Mutating a nanobody against a bacterial AraC family regulator

The starting design is a 119-residue nanobody (VHH) set against a largely helical target, an AraC family transcriptional regulator or possibly one domain of it.

Target sequence: MEGSNTYRIREAIEQIIHHYDKPLRIEELAEVASMSVSSFHRNFKEVTAMSPLQFQKLLRLQEARRLLLSESADAADVAFRIGYERASQFSREYSRMFGSPPRADIKRLKENFHFE

Starting nanobody: EVQLVESGGGLVQPGGSLRLSCAASGFTFGISFMSWVRQAPGKGLEWVSYISDNGSYTNYADSVKGRFTISRDNSKNTLYLQMNSLRAEDTASYYCARLYPREYFFKVWGQGTLVTVSS

The two are predicted to dock like this:
């Protein structure tokens, strides 16, 4: 990886992390990285192996799992907190990423692992 | 404390194969997404691949698609990278890491294992 481009992509990553529950604004991310939009997409994928949208989805769904495990919150409430407009979309994307729906996944995790 | 220990690197000719292993301890491996990253001599870190906790979701850098396969054995707390059709440009130190986006992709926890692809 090029040193300055890697540093610039890290700045955009931090912005995505800080605002993960909000819609991505690619032009703002490219500006944060001091790149054109096309260069930003290319370099972001080169550095992370995923698009900015894929990265946000990974972050959102991993955070959702953490919240469901730790807070006893219902799945619909967690979906809205992490930025989904529809609980059904959240459940489908969660299932695609983790292999089972939110409630079944949390049940499996609690039965097979100790969380303190 | 989190410990990740990579192994399986070595010297191999172009077209050859290697299988890397990463032994994990100090965290709940079976619920963690895991990744491989590499660093070629004099270069920055490059993301290679990642895998979900149960293995159902994987992704690869374009440069390794079709040649590398990430896998895991949760009963042994071990992550693997099968590398086939190796090329000179795959020469690098390879590191495993937990994929948790808030900790950045470039945070490396192991010492790495060196892969050298050379005639």
């Amino acid at each position: 990886m090029e040193g300055s481009n890697t540093y610039r992509i890290r700045e955009a990553i931090e912005q995505i992390i800080h605002h993960y529950d909000k819609p991505l604004r690619i032009e703002e991310l490219a500006e944060v990285a001091s790149m054109s939009v096309s260069s930003f997409h290319r370099n972001f994928k080169e550095v992370t192996a995923m698009s900015p949208l894929q990265f946000q989805k990974l972050l959102r769904l991993q955070e959702a799992r953490r919240l469901l495990l730790s807070e006893s919150a219902d799945a619909a409430d967690v979906a809205f907190r992490i930025g989904y407009e529809r609980a059904s979309q959240f459940s489908r994307e969660y299932s695609r990423m983790f292999g089972s729906p939110p409630r079944a996944d949390i049940k499996r995790l609690k039965e097979n692992f100790h969380f303190e | 404390e989190v410990q990740l220990v990579e192994s399986g690197g070595g010297l191999v000719q172009p077209g050859g194969s290697l299988r890397l292993s990463c032994a994990a301890s100090g965290f709940t491996f079976g619920i963690s997404f895991m990744s491989w990253v590499r660093q070629a001599p004099g270069k920055g870190l490059e993301w290679v691949s990642y895998i979900s906790d149960n293995g159902s979701y994987t992704n690869y850098a374009d440069s390794v698609k079709g040649r590398f396969t990430i896998s895991r054995d949760n009963s042994k707390n071990t992550l693997y990278l099968q590398m086939n059709s190796l090329r000179a440009e795959d020469t690098a130190s390879y590191y495993c890491a937990r994929l948790y986006p808030r900790e950045y992709f470039f945070k490396v926890w192991g010492q790495g294992t060196l892969v050298t692809v050379s005639s």

All structures and changes in binding described here are computed, and none is measured. Numbering runs sequentially along each chain, without an antibody scheme.

In CDR1, the binder's Ile31 lies against target Leu109, Phe113 and Phe115, and its Phe33 against target Leu58, Gln62, Met97 and Phe98. In CDR2, Asp53 forms salt bridges with target Arg65 and Arg108. CDR3 stretches across the target's helices, pairing its Arg102 with target Glu63. Each variant is made from, and compared with, the best design so far, called the template.

1. Q: The binder's Tyr50, in CDR2, rests against target Met50. What does Y50M do to predicted affinity?
A: It leaves it about unchanged, so the template stays. The methionine meets target Leu58 instead, and binder Ser56 gains hydrogen bonds to the backbone of target Met97 and Gly99. One hydrophobic contact seems to substitute for another.

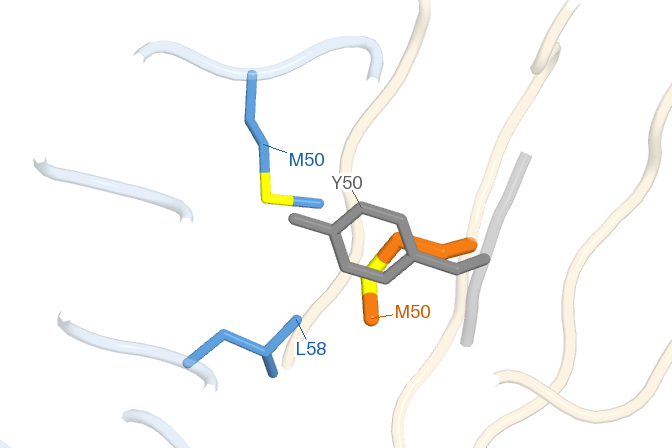
Y50M with target Met50 and Leu58, showing the old side chain in gray, the new one in orange and target residues in blue. In every panel, a dashed line is a polar contact in that particular model; some don't hold up in repeat predictions, and the text doesn't count them.

2. Q: The binder's Asp53 pairs with target Arg65 and Arg108. Does D53S make the nanobody bind better in the model?
A: No, it is predicted to bind worse, and the complex cannot be placed reliably. Serine is polar but uncharged, so losing the salt bridges is the likely cause.

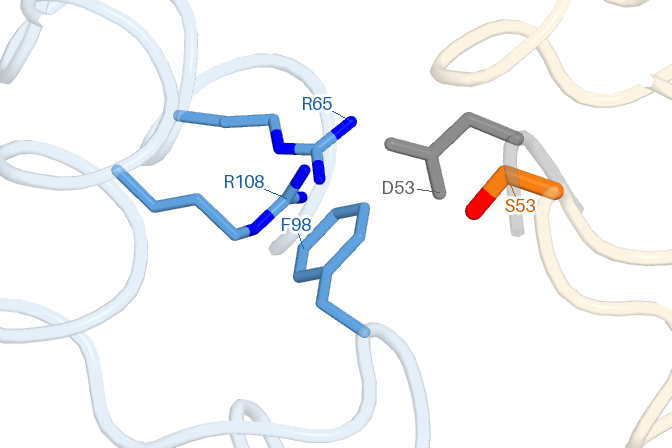
D53S with target Arg65, Phe98 and Arg108.

3. Q: The binder's Phe105, in CDR3, contacts target Phe55. Does F105Y improve predicted binding, or is it a liability?
A: Neither; it is about neutral and is not kept. The tyrosine lies against target Ile13, suggesting that a ring here can find more than one hydrophobic partner.

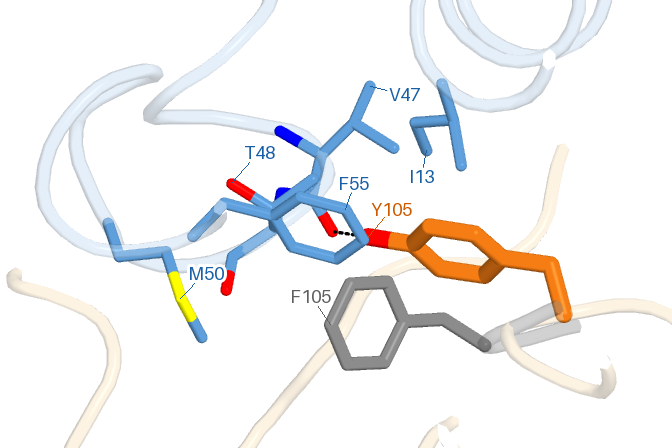
F105Y with target Ile13, Val47, Thr48, Met50 and Phe55.

4. Q: The binder's Tyr57, in CDR2, leans on target Met97. How does Y57F affect computed affinity?
A: It makes little difference, and the template stands. Phenylalanine only grazes Met97, and the missing hydroxyl apparently contributes little.

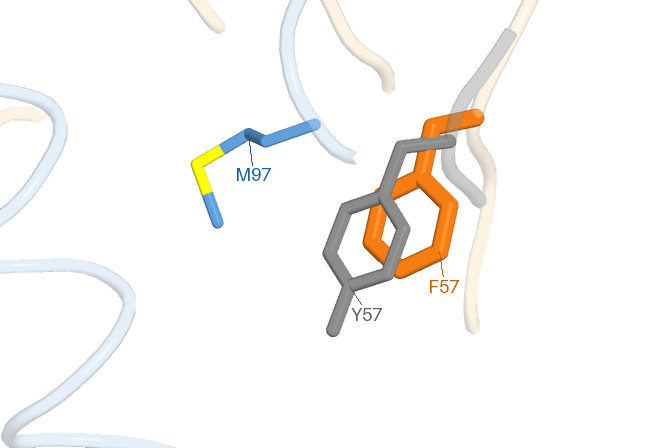
Y57F with target Met97.

5. Q: The binder's Ser52, in CDR2, just brushes target Met97. Is S52E expected to strengthen binding?
A: No, predicted binding falls, and the model finds no dependable arrangement. A longer, charged side chain may fit poorly beside the nonpolar methionine.

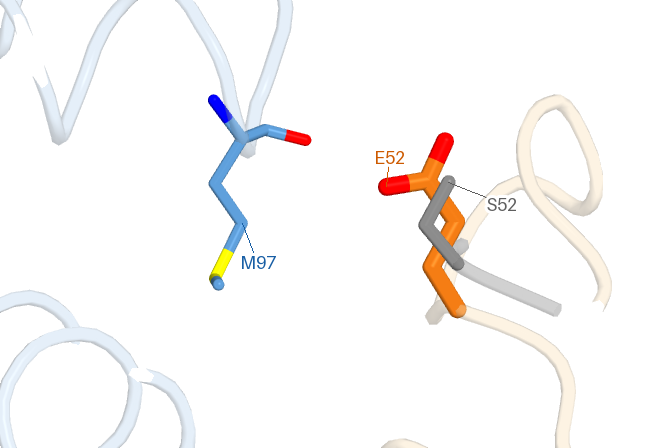
S52E with target Met97.

6. Q: The binder's Tyr100, in CDR3, makes glancing contact with target Gln62 and Arg66. Is Y100S a predicted help or a hindrance?
A: It helps, and this variant becomes the template. Serine retains only a light touch on Gln62. No new contact explains the gain, though shedding a bulky, little-used ring might let the loop settle.

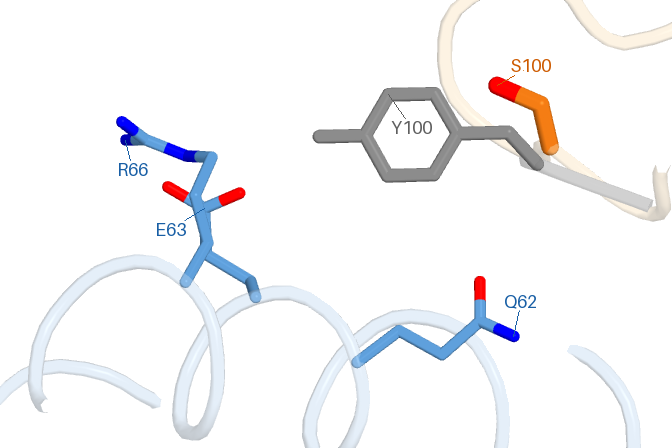
Y100S with target Gln62, Glu63 and Arg66.

7. Q: The binder's Tyr50 still sits against target Met50. What does Y50R do to modelled affinity?
A: It lowers it, leaving the binding position uncertain. Since methionine is tolerated here, the trouble may be arginine's charge in a largely nonpolar spot.

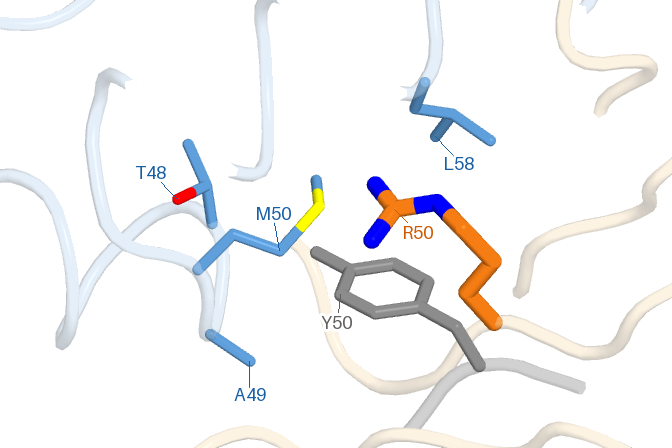
Y50R with target Thr48, Ala49, Met50 and Leu58.

8. Q: The binder's Phe33 nestles among target Leu58, Met97 and Phe98. Does F33M give better predicted binding?
A: No, it gives worse, with no trustworthy structure for the complex. Methionine is hydrophobic too, so the patch probably needs the breadth and rigidity of a ring.

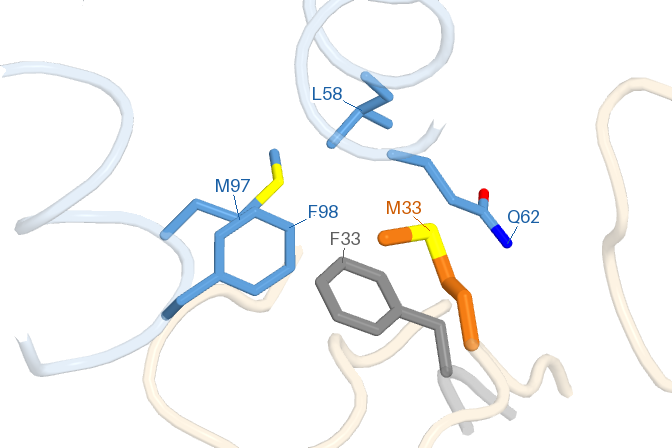
F33M with target Leu58, Gln62, Met97 and Phe98.

9. Q: The binder's Ser52 remains at the edge of target Met97. Does S52V improve computed binding, or is it a liability?
A: It is a liability, and the nanobody's placement becomes doubtful. Both charged glutamate and nonpolar valine do worse, which suggests that space is tight or that serine helps shape the loop.

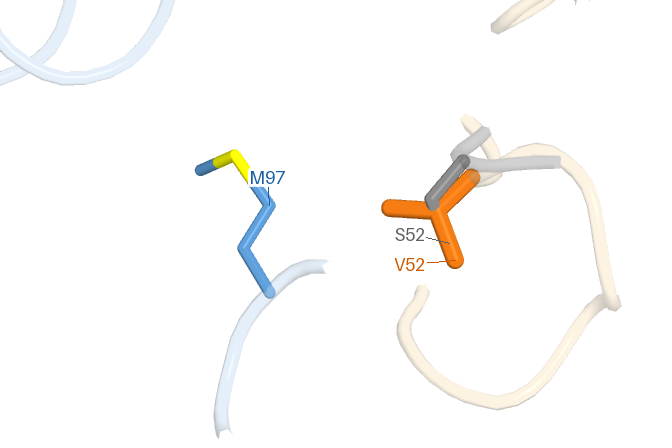
S52V with target Met97.

10. Q: F33N replaces the binder ring that meets target Leu58, Met97 and Phe98. What happens to predicted affinity?
A: It drops, and no reliable binding mode emerges. A small polar amide is presumably a poor cover for these hydrophobic side chains.

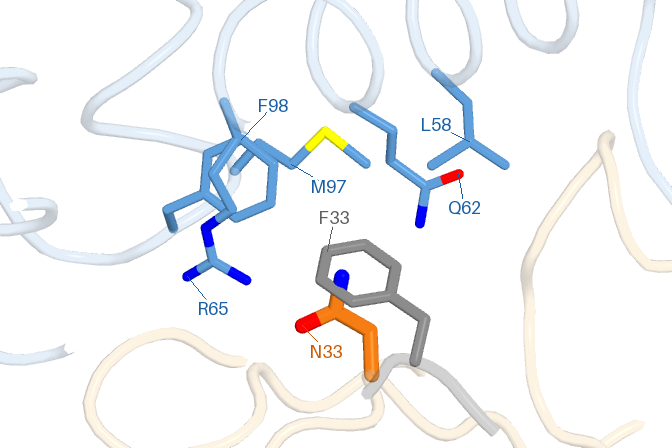
F33N with target Leu58, Gln62, Arg65, Met97 and Phe98.

11. Q: The binder's Ile31 touches target Phe113 and Phe115. Does I31W make the modelled binding stronger?
A: No, it weakens it, and the complex is poorly defined. Aromatic neighbours do not guarantee room for another ring, and tryptophan may simply be too large.

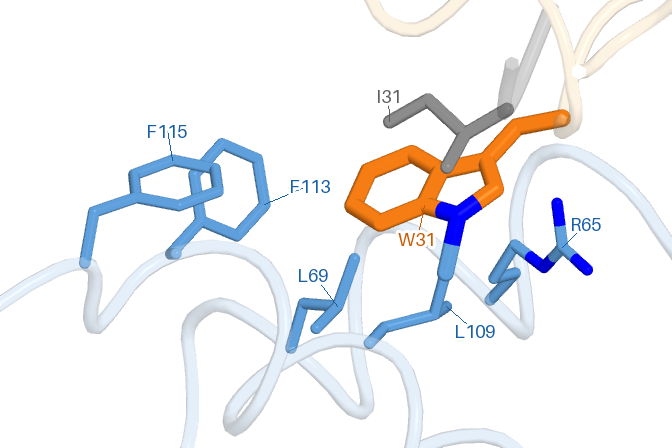
I31W with target Arg65, Leu69, Leu109, Phe113 and Phe115.

12. Q: In the current template, binder Tyr57 only skims target Met97. Is Y57W an asset or a liability for predicted binding?
A: It is a large asset, and the template now carries Y57W/Y100S. Tryptophan spreads across target Met50, Leu58 and Met97, probably covering hydrophobic surface that tyrosine and phenylalanine cannot reach. The gain comes even though binder Arg102 moves near the like-charged target Arg66.

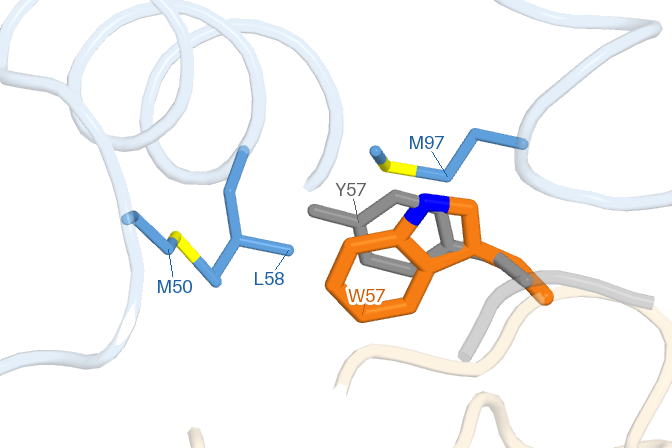
Y57W with target Met50, Leu58 and Met97.

13. Q: The binder's Asp53 still bridges target Arg65 and Arg108. What does D53L do to expected affinity?
A: It lowers it sharply, and the model cannot settle on a placement. Leucine is roughly aspartate's shape but offers the arginines no charge. Together with the serine result, this points to a need for the carboxylate.

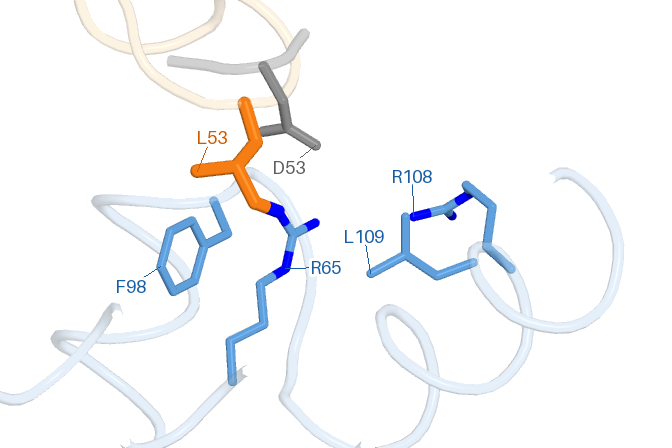
D53L with target Arg65, Phe98, Arg108 and Leu109.

14. Q: The binder's Ile31 now contacts target Leu109, Phe113 and Phe115, and its backbone hydrogen-bonds to target Arg65. Does I31D raise predicted binding?
A: No, it reduces it greatly. Aspartate holds no lasting contact with the target, and binder Thr28 loses target Phe113. The hydrophobic cluster likely rejects the charge, loosening this part of CDR1.

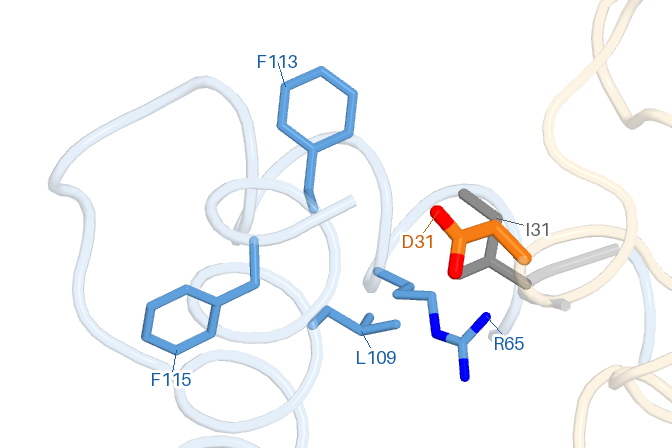
I31D with target Arg65, Leu109, Phe113 and Phe115.

15. Q: The binder's Tyr50 now lies against target Thr48 and Met50 and hydrogen-bonds to the Thr48 backbone. Does Y50Q help or hurt in the model?
A: It hurts predicted binding. Glutamine keeps the hydrogen bond and the Met50 contact but gives up packing against Thr48, and binder Trp57 loses target Met50. Binder Trp47 gains contact with target Val47 and the Arg102 repulsion eases, but these apparently cannot repay the lost packing.

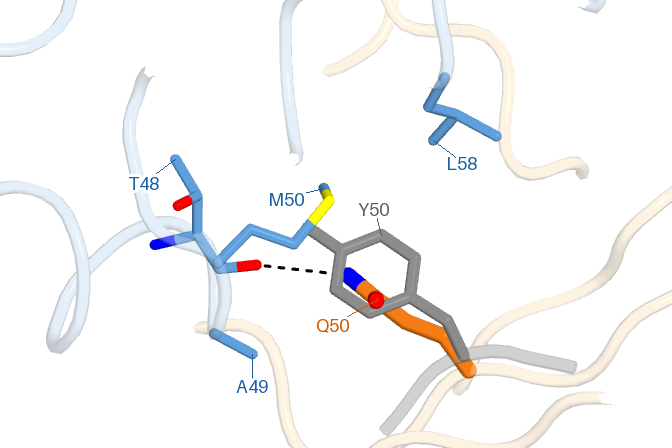
Y50Q with target Thr48, Ala49, Met50 and Leu58.

16. Q: The binder's Gly30, in CDR1, lightly touches target Phe113. How does G30F change predicted affinity?
A: It lowers it greatly. Yet the ring reaches target Phe113 and Glu116, and binder Pro101 gains target Gln62, so the contacts do not explain the loss. The loop may depend on glycine's backbone freedom.

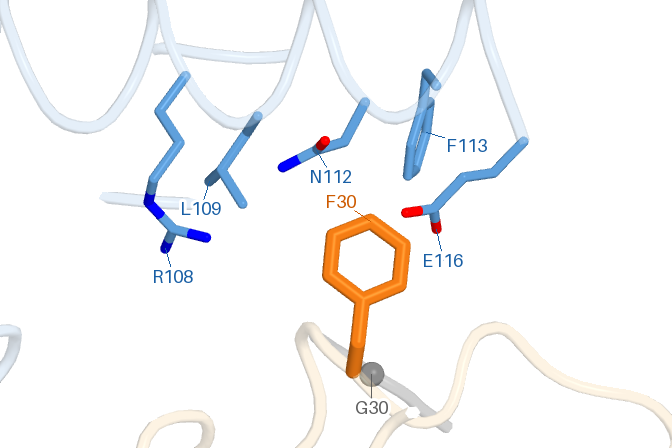
G30F with target Arg108, Leu109, Asn112, Phe113 and Glu116.

17. Q: The binder's Leu99, in CDR3, presses against target Leu58. Is L99V predicted to bind the target better?
A: Yes, computed binding goes up, and L99V joins the template. Valine only grazes target Leu58 and Gln62, and binder Tyr50 loses its packing against target Thr48. However, binder Lys65 and Arg102 are no longer close to target Lys45 and Arg66, respectively. A slight reseating that relieves these like-charge pairs may account for the gain.

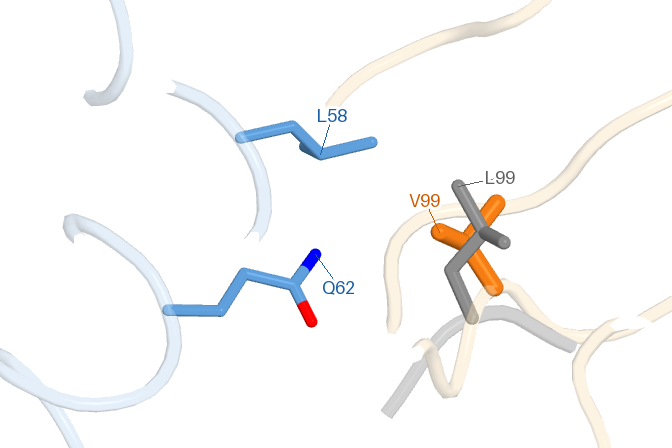
L99V with target Leu58 and Gln62.

18. Q: The binder's Phe33 sits among target Leu58, Gln62, Met97 and Phe98. Does F33S improve predicted binding, or is it a liability?
A: It is a severe liability, and no credible complex results. Serine would leave the patch largely bare, consistent with the methionine and asparagine results.

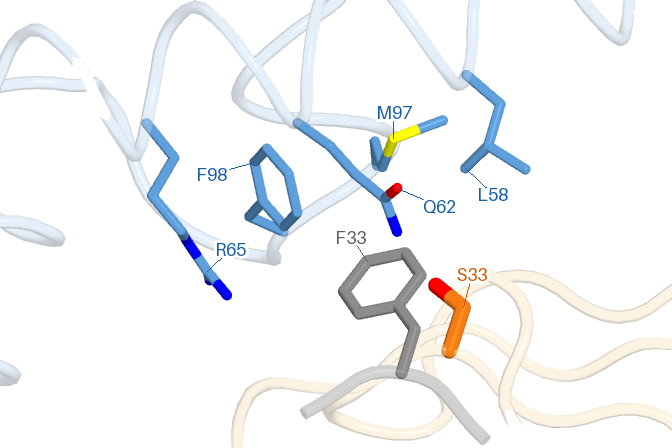
F33S with target Leu58, Gln62, Arg65, Met97 and Phe98.

19. Q: The binder's Asn54, in CDR2, hydrogen-bonds to the backbone of target Phe98. What does N54Y do to computed affinity?
A: It lowers it steeply. Tyrosine gives up that bond and lies against target Arg108, which loses its salt bridge to binder Asp53. The ring probably trades well-placed polar interactions for a less useful contact.

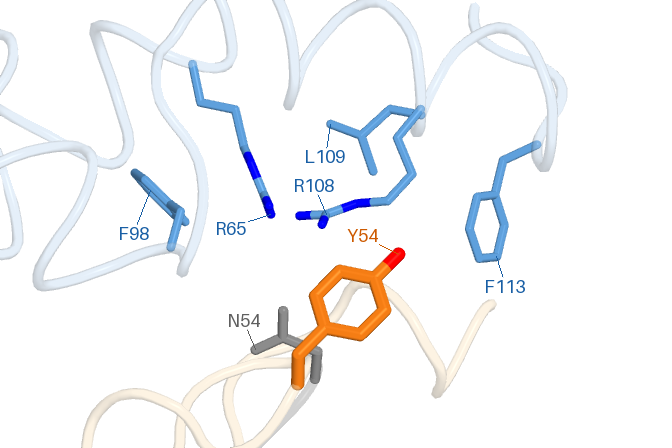
N54Y with target Arg65, Phe98, Arg108, Leu109 and Phe113.

The best design overall is Y57W/L99V/Y100S. It is predicted to bind far better than the start, and its interface is modelled with confidence.

Final nanobody: EVQLVESGGGLVQPGGSLRLSCAASGFTFGISFMSWVRQAPGKGLEWVSYISDNGSWTNYADSVKGRFTISRDNSKNTLYLQMNSLRAEDTASYYCARVSPREYFFKVWGQGTLVTVSS

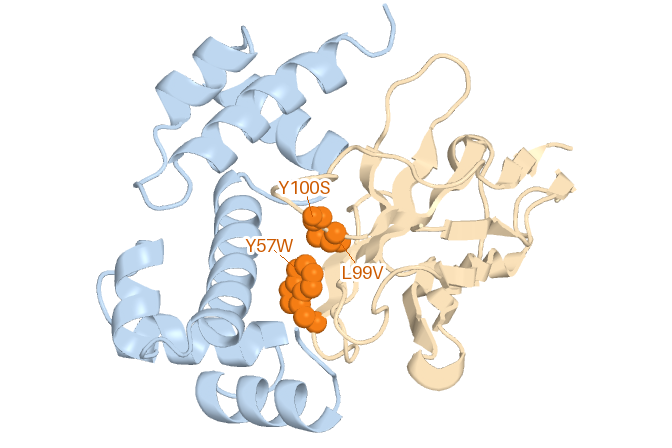
The whole final complex, with the target in pale blue, the binder in pale orange and the side chains that differ from the start as orange spheres.

The predictions favor a binder that covers the target's hydrophobic surface around Met50, Leu58, Met97 and Phe98 with rings. That means phenylalanine at binder position 33 and tryptophan at 57, the largest single gain. Position 50 suits tyrosine or methionine better than arginine or glutamine. Target Phe113 and Phe115 favor a medium-sized hydrophobic residue such as Ile31.

Beside this surface, the predictions favor Asp53 facing target Arg65 and Arg108, and Asn54 bonding to the target backbone. In CDR3 they prefer the smaller Val99 and Ser100, while position 105 accepts phenylalanine or tyrosine. Binder Arg102 pairs with target Glu63 in the final model, though no variant tests it.

The changes to avoid, by these predictions, are removing the ring at 33 or the charge at 53, enlarging Gly30, Ser52 or Asn54, and placing a charge or a very large ring at 31.